Engineer: What is the target?

Analyst: It is AcrR, the transcription repressor of the acrAB multidrug efflux operon in Klebsiella pneumoniae. The structures we discuss are predictions, and every binding outcome is inferred from them rather than measured.

Engineer: The target sequence is: MYWHFASKTELFNEMWQQQPPLRDLIQPSQAIEYEQEPLNALRERFIAGLRYIAANPRQRALMQILYQRCEFSSDMLSEYEIRQRIGFNYSLIGGILQCCVRNNILPAETNIEMILIVLHSAFSGLIKNWLLDPQRFDLYQQAPALVDNIMAVVCAARLSGGPALRLVN

The starting minibinder, 81 residues long, is: SKEEKESKVWVYMLSRLLDNADDEFLDEFLGDPDEPSEPQKDILDYVLDLGEEYGLSEEETEEIYMEVWQFMKDAYDKLRN

Predicted starting complex, target first:
């Protein structure tokens, strides 16, 4: 043996980097819906993402290994980098939310960064918990209802300090 | 569902490979499949047993074996080049 494979960490990093980012695997058209109905375009993108994960064994397995079987170390891809490849894209989703603000669908003072953090946390938690027990509910069939509830709570919460946040649970 | 069964085989096979990944194992496992090494035979037997347990056909299970093998092989070859 005349060369060394530095570690299983390098192999792990390369394998996960070879998986195309989720944003490239889902194929929604956004041109007309994005300009006219940016919240609906966002809704359809989230639904398509959840359905892709539910329907694709390779994607499901890679996410399950990531969430349930791996310990991150300084030598591995950061959790942030892996999550951007597998799931939530801050740049893309943020752009759609900025369109909502420009079109007065959301108020001018909307805290887009806060919405992004909450949406990312909610979808990541949903996927992680589903992967622990996929038989508990049908993610593919339930995706529209789950997305509608997450988005309704997030949109209502940014406008008031009121009780709307309690509805997700 | 068929997707869930296939995902379980993917997870168990890939996890076992990652748990055993060192230079010697990887060289043997990712070598020429036309001259099967002992690790290739052992992992294939393990994966075929998983597929039978979960109710997948032998053909479906062998497809998953080759998908995971190629996924790891592609990454391994890139790191060498």
């Amino acid at each position: 043996m005349y060369w060394h494979f530095a570690s299983k960490t390098e192999l792990f990093n390369e394998m996960w980097q070879q998986q195309p980012p989720l944003r490239d695997l889902i194929q929604p058209s956004q041109a007309i819906e994005y300009e006219q109905e940016p919240l609906n375009a966002l809704r359809e993108r989230f639904i398509a993402g959840l359905r892709y994960i539910a329907a694709n064994p390779r994607q499901r397995a890679l996410m399950q290994i990531l969430y349930q079987r791996c310990e991150f170390s300084s030598d591995m891809l950061s959790e942030y980098e892996i999550r951007q490849r597998i799931g939530f894209n801050y740049s893309l989703i943020g752009g759609i939310l900025q369109c909502c603000v420009r079109n007065n669908i959301l108020p001018a003072e909307t805290n887009i960064e806060m919405i992004l953090i909450v949406l990312h946390s909610a979808f990541s938690g949903l996927i992680k918990n589903w992967l622990l027990d996929p038989q508990r509910f049908d993610l593919y069939q339930q995706a529209p209802a789950l997305v509608d509830n997450i988005m309704a709570v997030v949109c209502a919460a940014r406008l008031s300090g009121g009780p709307a946040l309690r509805l997700v649970n | 569902s068929k997707e869930e069964k296939e995902s379980k085989v993917w997870v168990y096979m890939l996890s076992r490979l990652l748990d055993n990944a060192d230079d010697e194992f990887l060289d043997e496992f990712l070598g020429d499949p036309d001259e099967p090494s002992e690790p290739q035979k052992d992992i294939l037997d393990y994966v075929l047993d998983l597929g039978e347990e979960y109710g997948l056909s032998e053909e479906e299970t062998e497809e998953i074996y080759m998908e995971v093998w190629q996924f790891m092989k592609d990454a391994y070859d890139k790191l060498r080049n």

Where does it sit?

Analyst: On a mostly helical surface. Binder helix 1 runs along target P57, R60, A61, Q64 and I65. Helix 4 covers target L11, E14 and M15, and helix 2 lies near target H4 and F5.

Engineer: The first step swaps binder E24Q. True or false: the variant is predicted to bind less tightly than the starting design.

Analyst: False; predicted binding is roughly equal. Neither side chain at this helix 2 position makes a lasting target contact, so the charge probably matters little. The start remains the running best.

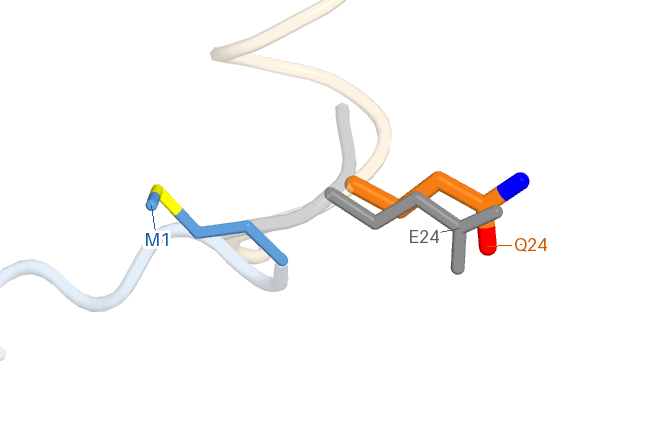
E24Q near target M1, with the old side chain gray, the new one orange and target residues blue. Dashes in these pictures mark polar contacts in a single prediction; only those that persist from model to model count as bonds in the text.

Engineer: I need a binder at least as good as the running best. Is L18E predicted to clear that bar?

Analyst: Yes, it about matches it, though it is not carried forward. On helix 1, leucine only grazes target K8, F12, M15 and W16. Glutamate rests against target F12, forms a salt bridge with R69 and makes a backbone hydrogen bond to K8. The cost of partly burying a charge may cancel those gains.

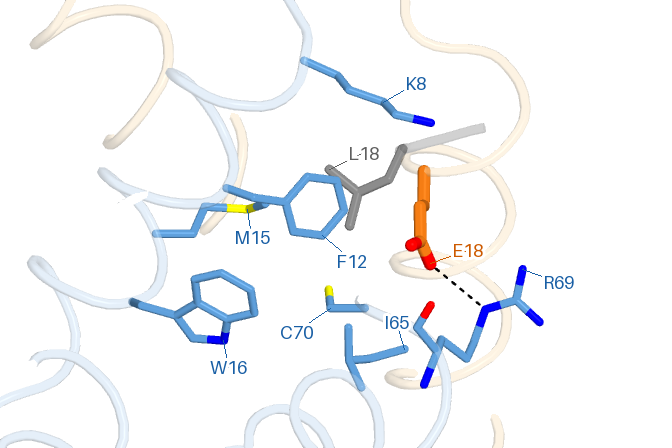
L18E among target K8, F12, M15, W16, I65, R69 and C70.

Engineer: Categorise Y12F, D74E and R80E together: predicted to enhance affinity, reduce it or leave it alone?

Analyst: Affinity-neutral in the prediction, so the running best stays. Position 12, on helix 1, loses a faint touch on target R69. On helix 4, position 80 leaves target W3, and position 74 gives up its backbone hydrogen bond to target Q18. Binder F71 and A75 now bond to Q18 instead, which may compensate.

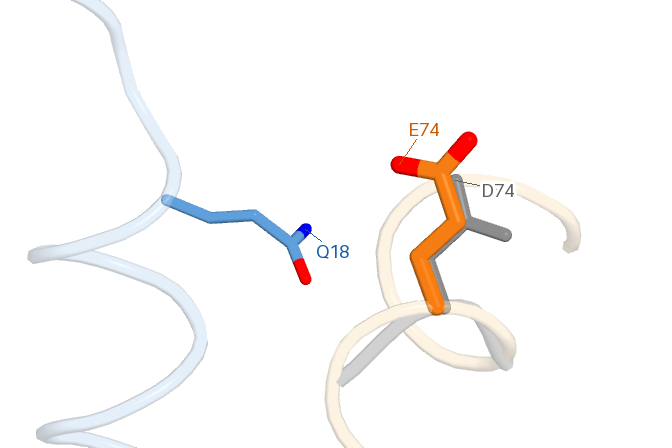
D74E beside target Q18.

Engineer: Is the combination of E3I, D27K and F71L neutral for predicted binding?

Analyst: No, it is predicted to be beneficial, and all three swaps enter the running best. On helix 1, I3 meets target A55 and P57 as glutamate did, but suits these nonpolar neighbours better. On helix 2, K27 loses aspartate's slight contact with target W3. On helix 4, L71 keeps target M15 but lets go of R58 and L62. Binder S15 also gains a hydrogen bond to target R69. No single swap can be given the credit.

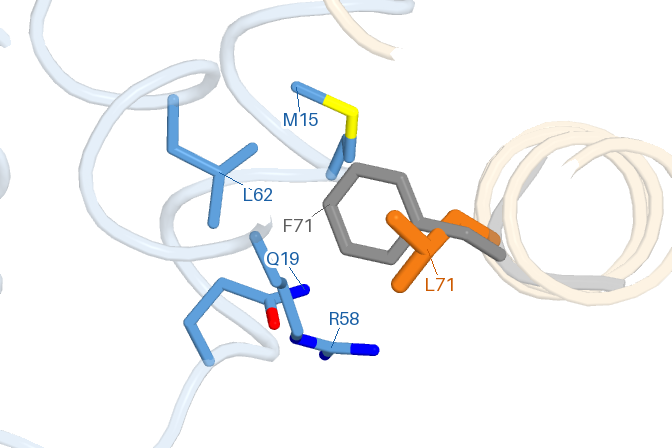
F71L with target M15, Q19, R58 and L62.

Engineer: If we make L17D, do we lose predicted affinity?

Analyst: Yes, it falls sharply, with no reliable bound arrangement, and the swap is dropped. Binder L17, on helix 1, only brushes target F12, which hardly explains so large a loss. The leucine may support the binder's own fold, where a charged, poor helix former would be disruptive.

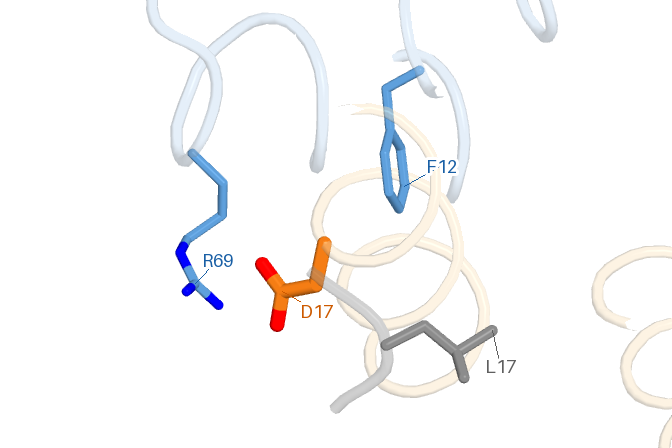
L17D laid onto the earlier design's pose, with target F12 and R69.

Engineer: True or false: with D23I, M72R and Y76W, predicted binding is weaker than for the running best.

Analyst: True, far weaker; the binder cannot be placed with confidence, so none is kept. Before the swaps, D23 on helix 2 lies against target F5. On helix 4, Y76 skims target L11, and M72 nestles among L11, F12 and M15. Arginine in that greasy patch is a plausible culprit, but its effect is not isolated.

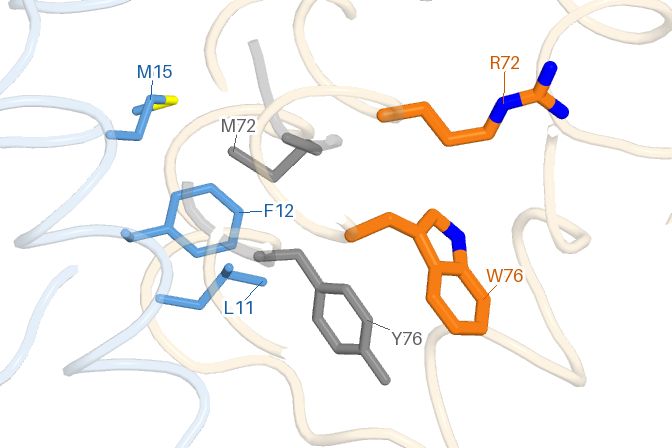
M72R and Y76W laid onto the earlier design's pose, with target L11, F12 and M15.

Engineer: Is a variant with L71V, A75N and L79F expected to be at least as good as the running best?

Analyst: No, it falls far short, without a dependable predicted complex, and is discarded. All three sit on helix 4, where L71 touches target M15, A75 fits against E14 and M15, and L79 covers E10, L11 and E14. Valine shortens the reach while asparagine and phenylalanine add bulk, so any of them could spoil the fit.

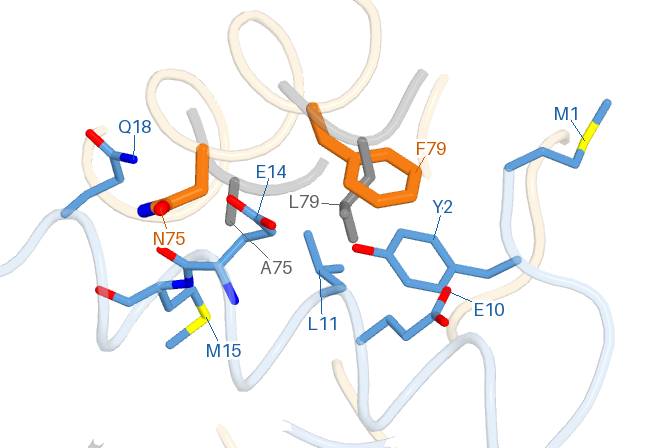
A75N and L79F with target M1, Y2, E10, L11, E14, M15 and Q18.

Engineer: How would you categorise the predicted effect of V11F on affinity?

Analyst: Affinity-enhancing, and it joins the running best. Valine on helix 1 reaches target A61 and Q64; phenylalanine keeps both and extends to I65, probably burying more nonpolar surface. Binder S7 also gains a hydrogen bond to target R60, and binder L14 regains target M15. Binder L18 trades its contacts with target K8, F12 and R69 for I65.

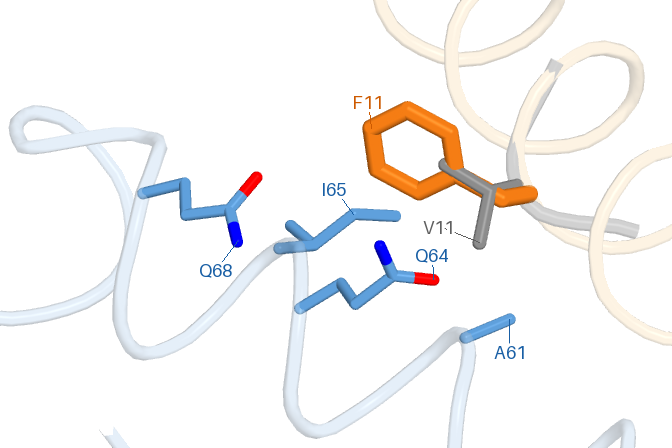
V11F against target A61, Q64, I65 and Q68.

Engineer: Is E4Y a neutral change as far as predicted binding goes?

Analyst: No, it is strongly detrimental in the prediction, and is not kept. E4, early in helix 1, forms a salt bridge with target R60 and a hydrogen bond to Q135. Tyrosine holds on to neither. The binder shifts, and its S7 loses the bond to R60 too, suggesting that the glutamate anchors this end of the helix.

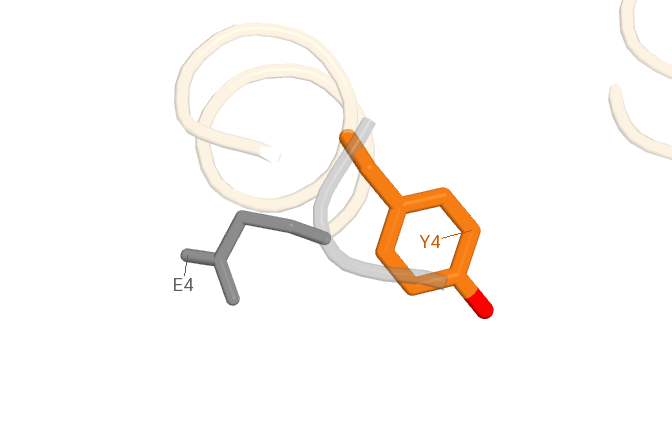
E4Y with the old binder laid onto the new pose, where no target residue is close enough to be drawn.

Engineer: If we make D19T, do we lose predicted affinity?

Analyst: Yes, it falls, so D19 stays. Both residues make a backbone hydrogen bond from helix 1 to target K8, but only aspartate forms a salt bridge with target R69. That attraction apparently outweighs any repulsion from target E71 nearby.

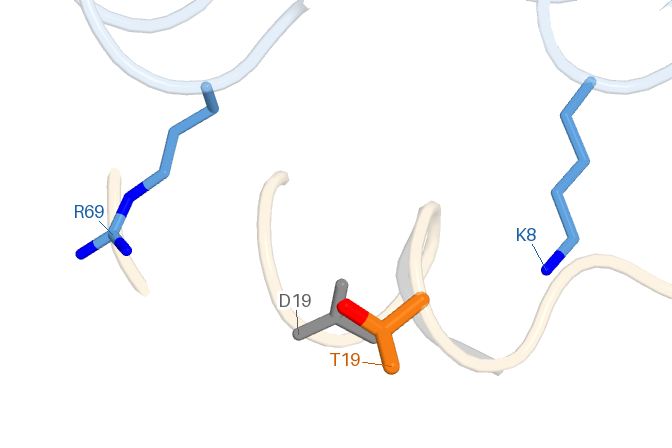
D19T with target K8 and R69.

Engineer: True or false: A21L is predicted to bind less tightly than the running best.

Analyst: True, so the alanine stays. In the loop after helix 1, it lies against target K8, and leucine keeps that contact while adding target L11. The contacts do not explain the loss; perhaps the larger side chain strains the loop.

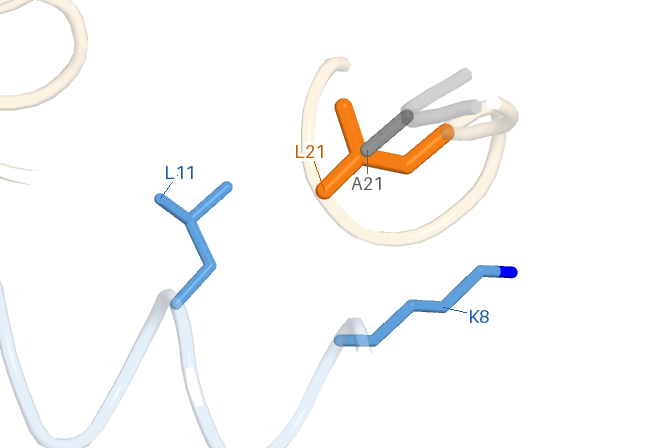
A21L beside target K8 and L11.

Engineer: With S7T, M72I and L79D together, does predicted binding reach the bar set by the running best?

Analyst: No, it misses by a wide margin, with no trustworthy placement, and the running best stands. Binder S7 fits against target P57 and bonds to R60, M72 covers L11 and M15, and L79 covers E10, L11 and E14. Threonine and isoleucine branch close to the backbone, which helices dislike, and aspartate would face the target's glutamates. Any of these could contribute.

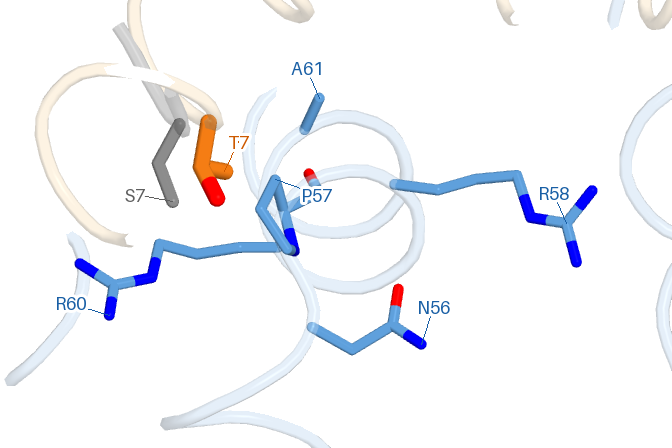
S7T laid onto the earlier design's pose, with target N56, P57, R58, R60 and A61.

Engineer: Categorise S7N alone by its predicted effect on affinity.

Analyst: Strongly affinity-reducing, so serine stays. Asparagine still touches target P57 and R60, but hydrogen bonds to Q64 instead of R60. Farther off, binder L18 loses target F72 and binder L71 loses target R58. The larger side chain may disturb how closely the binder seats.

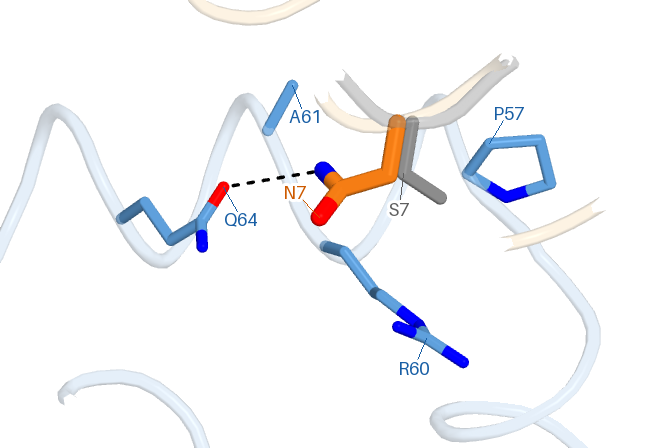
S7N with target P57, R60, A61 and Q64.

Engineer: Is F11D predicted to be neutral for binding?

Analyst: No, it is detrimental in the prediction, and F11 is retained. The ring lies across target A61, Q64 and I65, whereas aspartate hardly reaches the first two and misses I65. Taken with the valine result, this suggests the position rewards hydrophobic bulk.

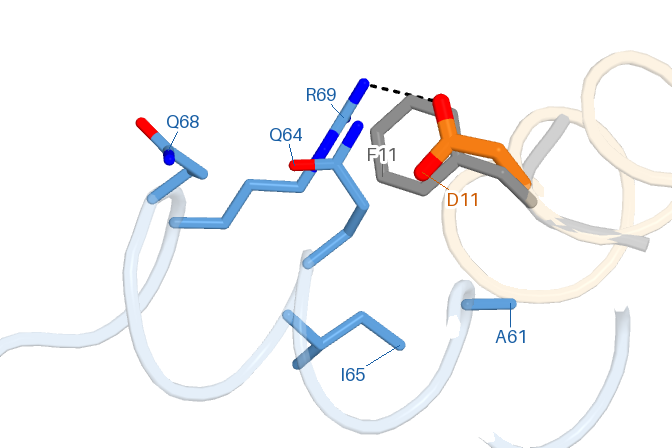
F11D with target A61, Q64, I65, Q68 and R69.

Engineer: Does D23N cost us predicted affinity?

Analyst: Yes, it falls, and the swap is set aside. Aspartate on helix 2 only grazes target W3. Asparagine contacts target W3 and S7 and hydrogen bonds to the backbone of target A6 and K8. However, binder E4 and S7 lose their bonds to target R60, and binder W10 leaves target P57. The local gain seems to come at the expense of helix 1.

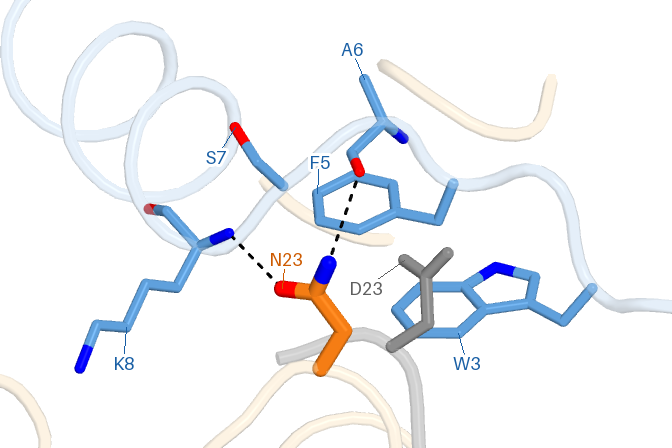
D23N with the old binder laid onto the new pose, showing target W3, F5, A6, S7 and K8.

Engineer: True or false: L79Y is predicted to bind less tightly than the running best.

Analyst: True, and leucine stays. Tyrosine gains a hydrogen bond to target E10 but gives up leucine's contacts with target L11 and E14. An exposed hydrogen bond, competing with water, probably cannot repay that lost packing.

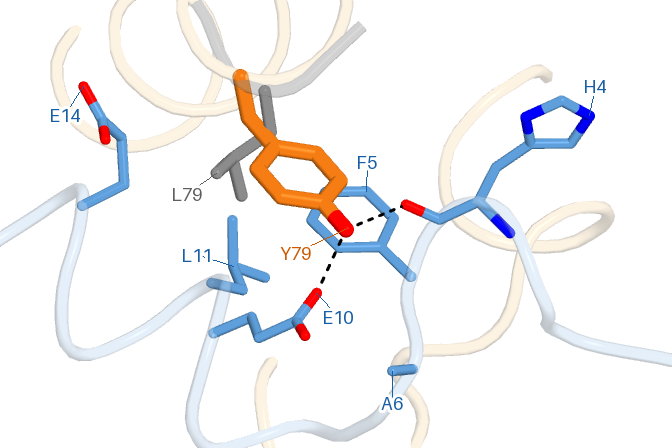
L79Y with target H4, F5, A6, E10, L11 and E14.

Engineer: Are S7D, S15Q and L79F together predicted to hold up against the running best?

Analyst: No, they fall far below it, with no convincing complex, and none is kept. Binder S15 has only a light touch on target I65 and R69, while S7 bonds to R60 and L79 spans E10, L11 and E14. Enlarging 7 or 79 alone is already unfavorable in the predictions, so both are suspects, though blame cannot be assigned.

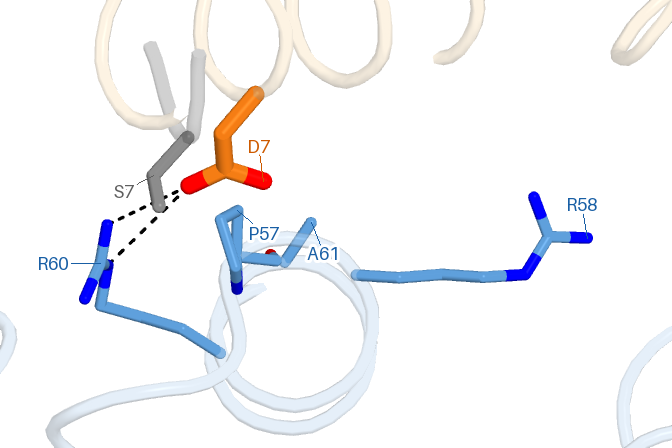
S7D with target P57, R58, R60 and A61.

Engineer: Which design is best overall?

Analyst: The one carrying E3I, V11F, D27K and F71L. It has a confident predicted interface and is expected to bind better than the start.

Its sequence is: SKIEKESKVWFYMLSRLLDNADDEFLKEFLGDPDEPSEPQKDILDYVLDLGEEYGLSEEETEEIYMEVWQLMKDAYDKLRN

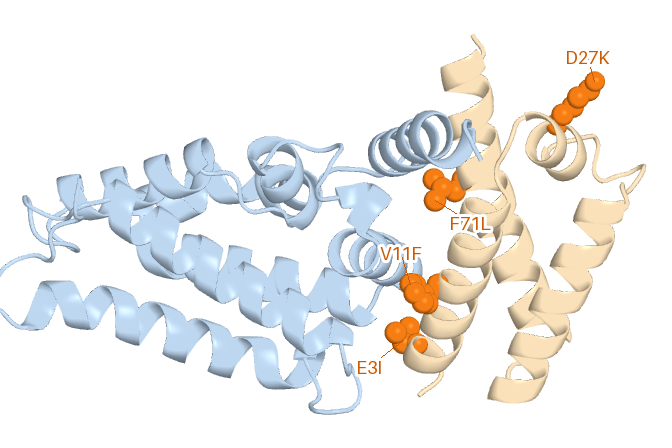
The whole final complex, with the target pale blue, the binder pale orange and side chains that differ from the start as orange spheres.

Engineer: So what does this target want from a binder?

Analyst: On helix 1, the predictions favor glutamate at 4 for target R60 and Q135, a small serine at 7 beside P57 and R60, a large hydrophobic ring at 11 over A61, Q64 and I65, and aspartate at 19 for R69. Binder W10 and L14 add nonpolar contacts, though neither is varied. On helix 4, they favor a close nonpolar fit around target L11 and M15, with the best evidence for leucine at 79; L71, M72 and A75 are supported only by combined swaps.

They disfavor aspartate at 11 or 17, extra bulk at 7, 21 or 79, and removing the acids at 4, 19 or 23. Above all, the predictions do not reward a new contact that costs the helix 1 bonds to target R60 or the packing against target L11.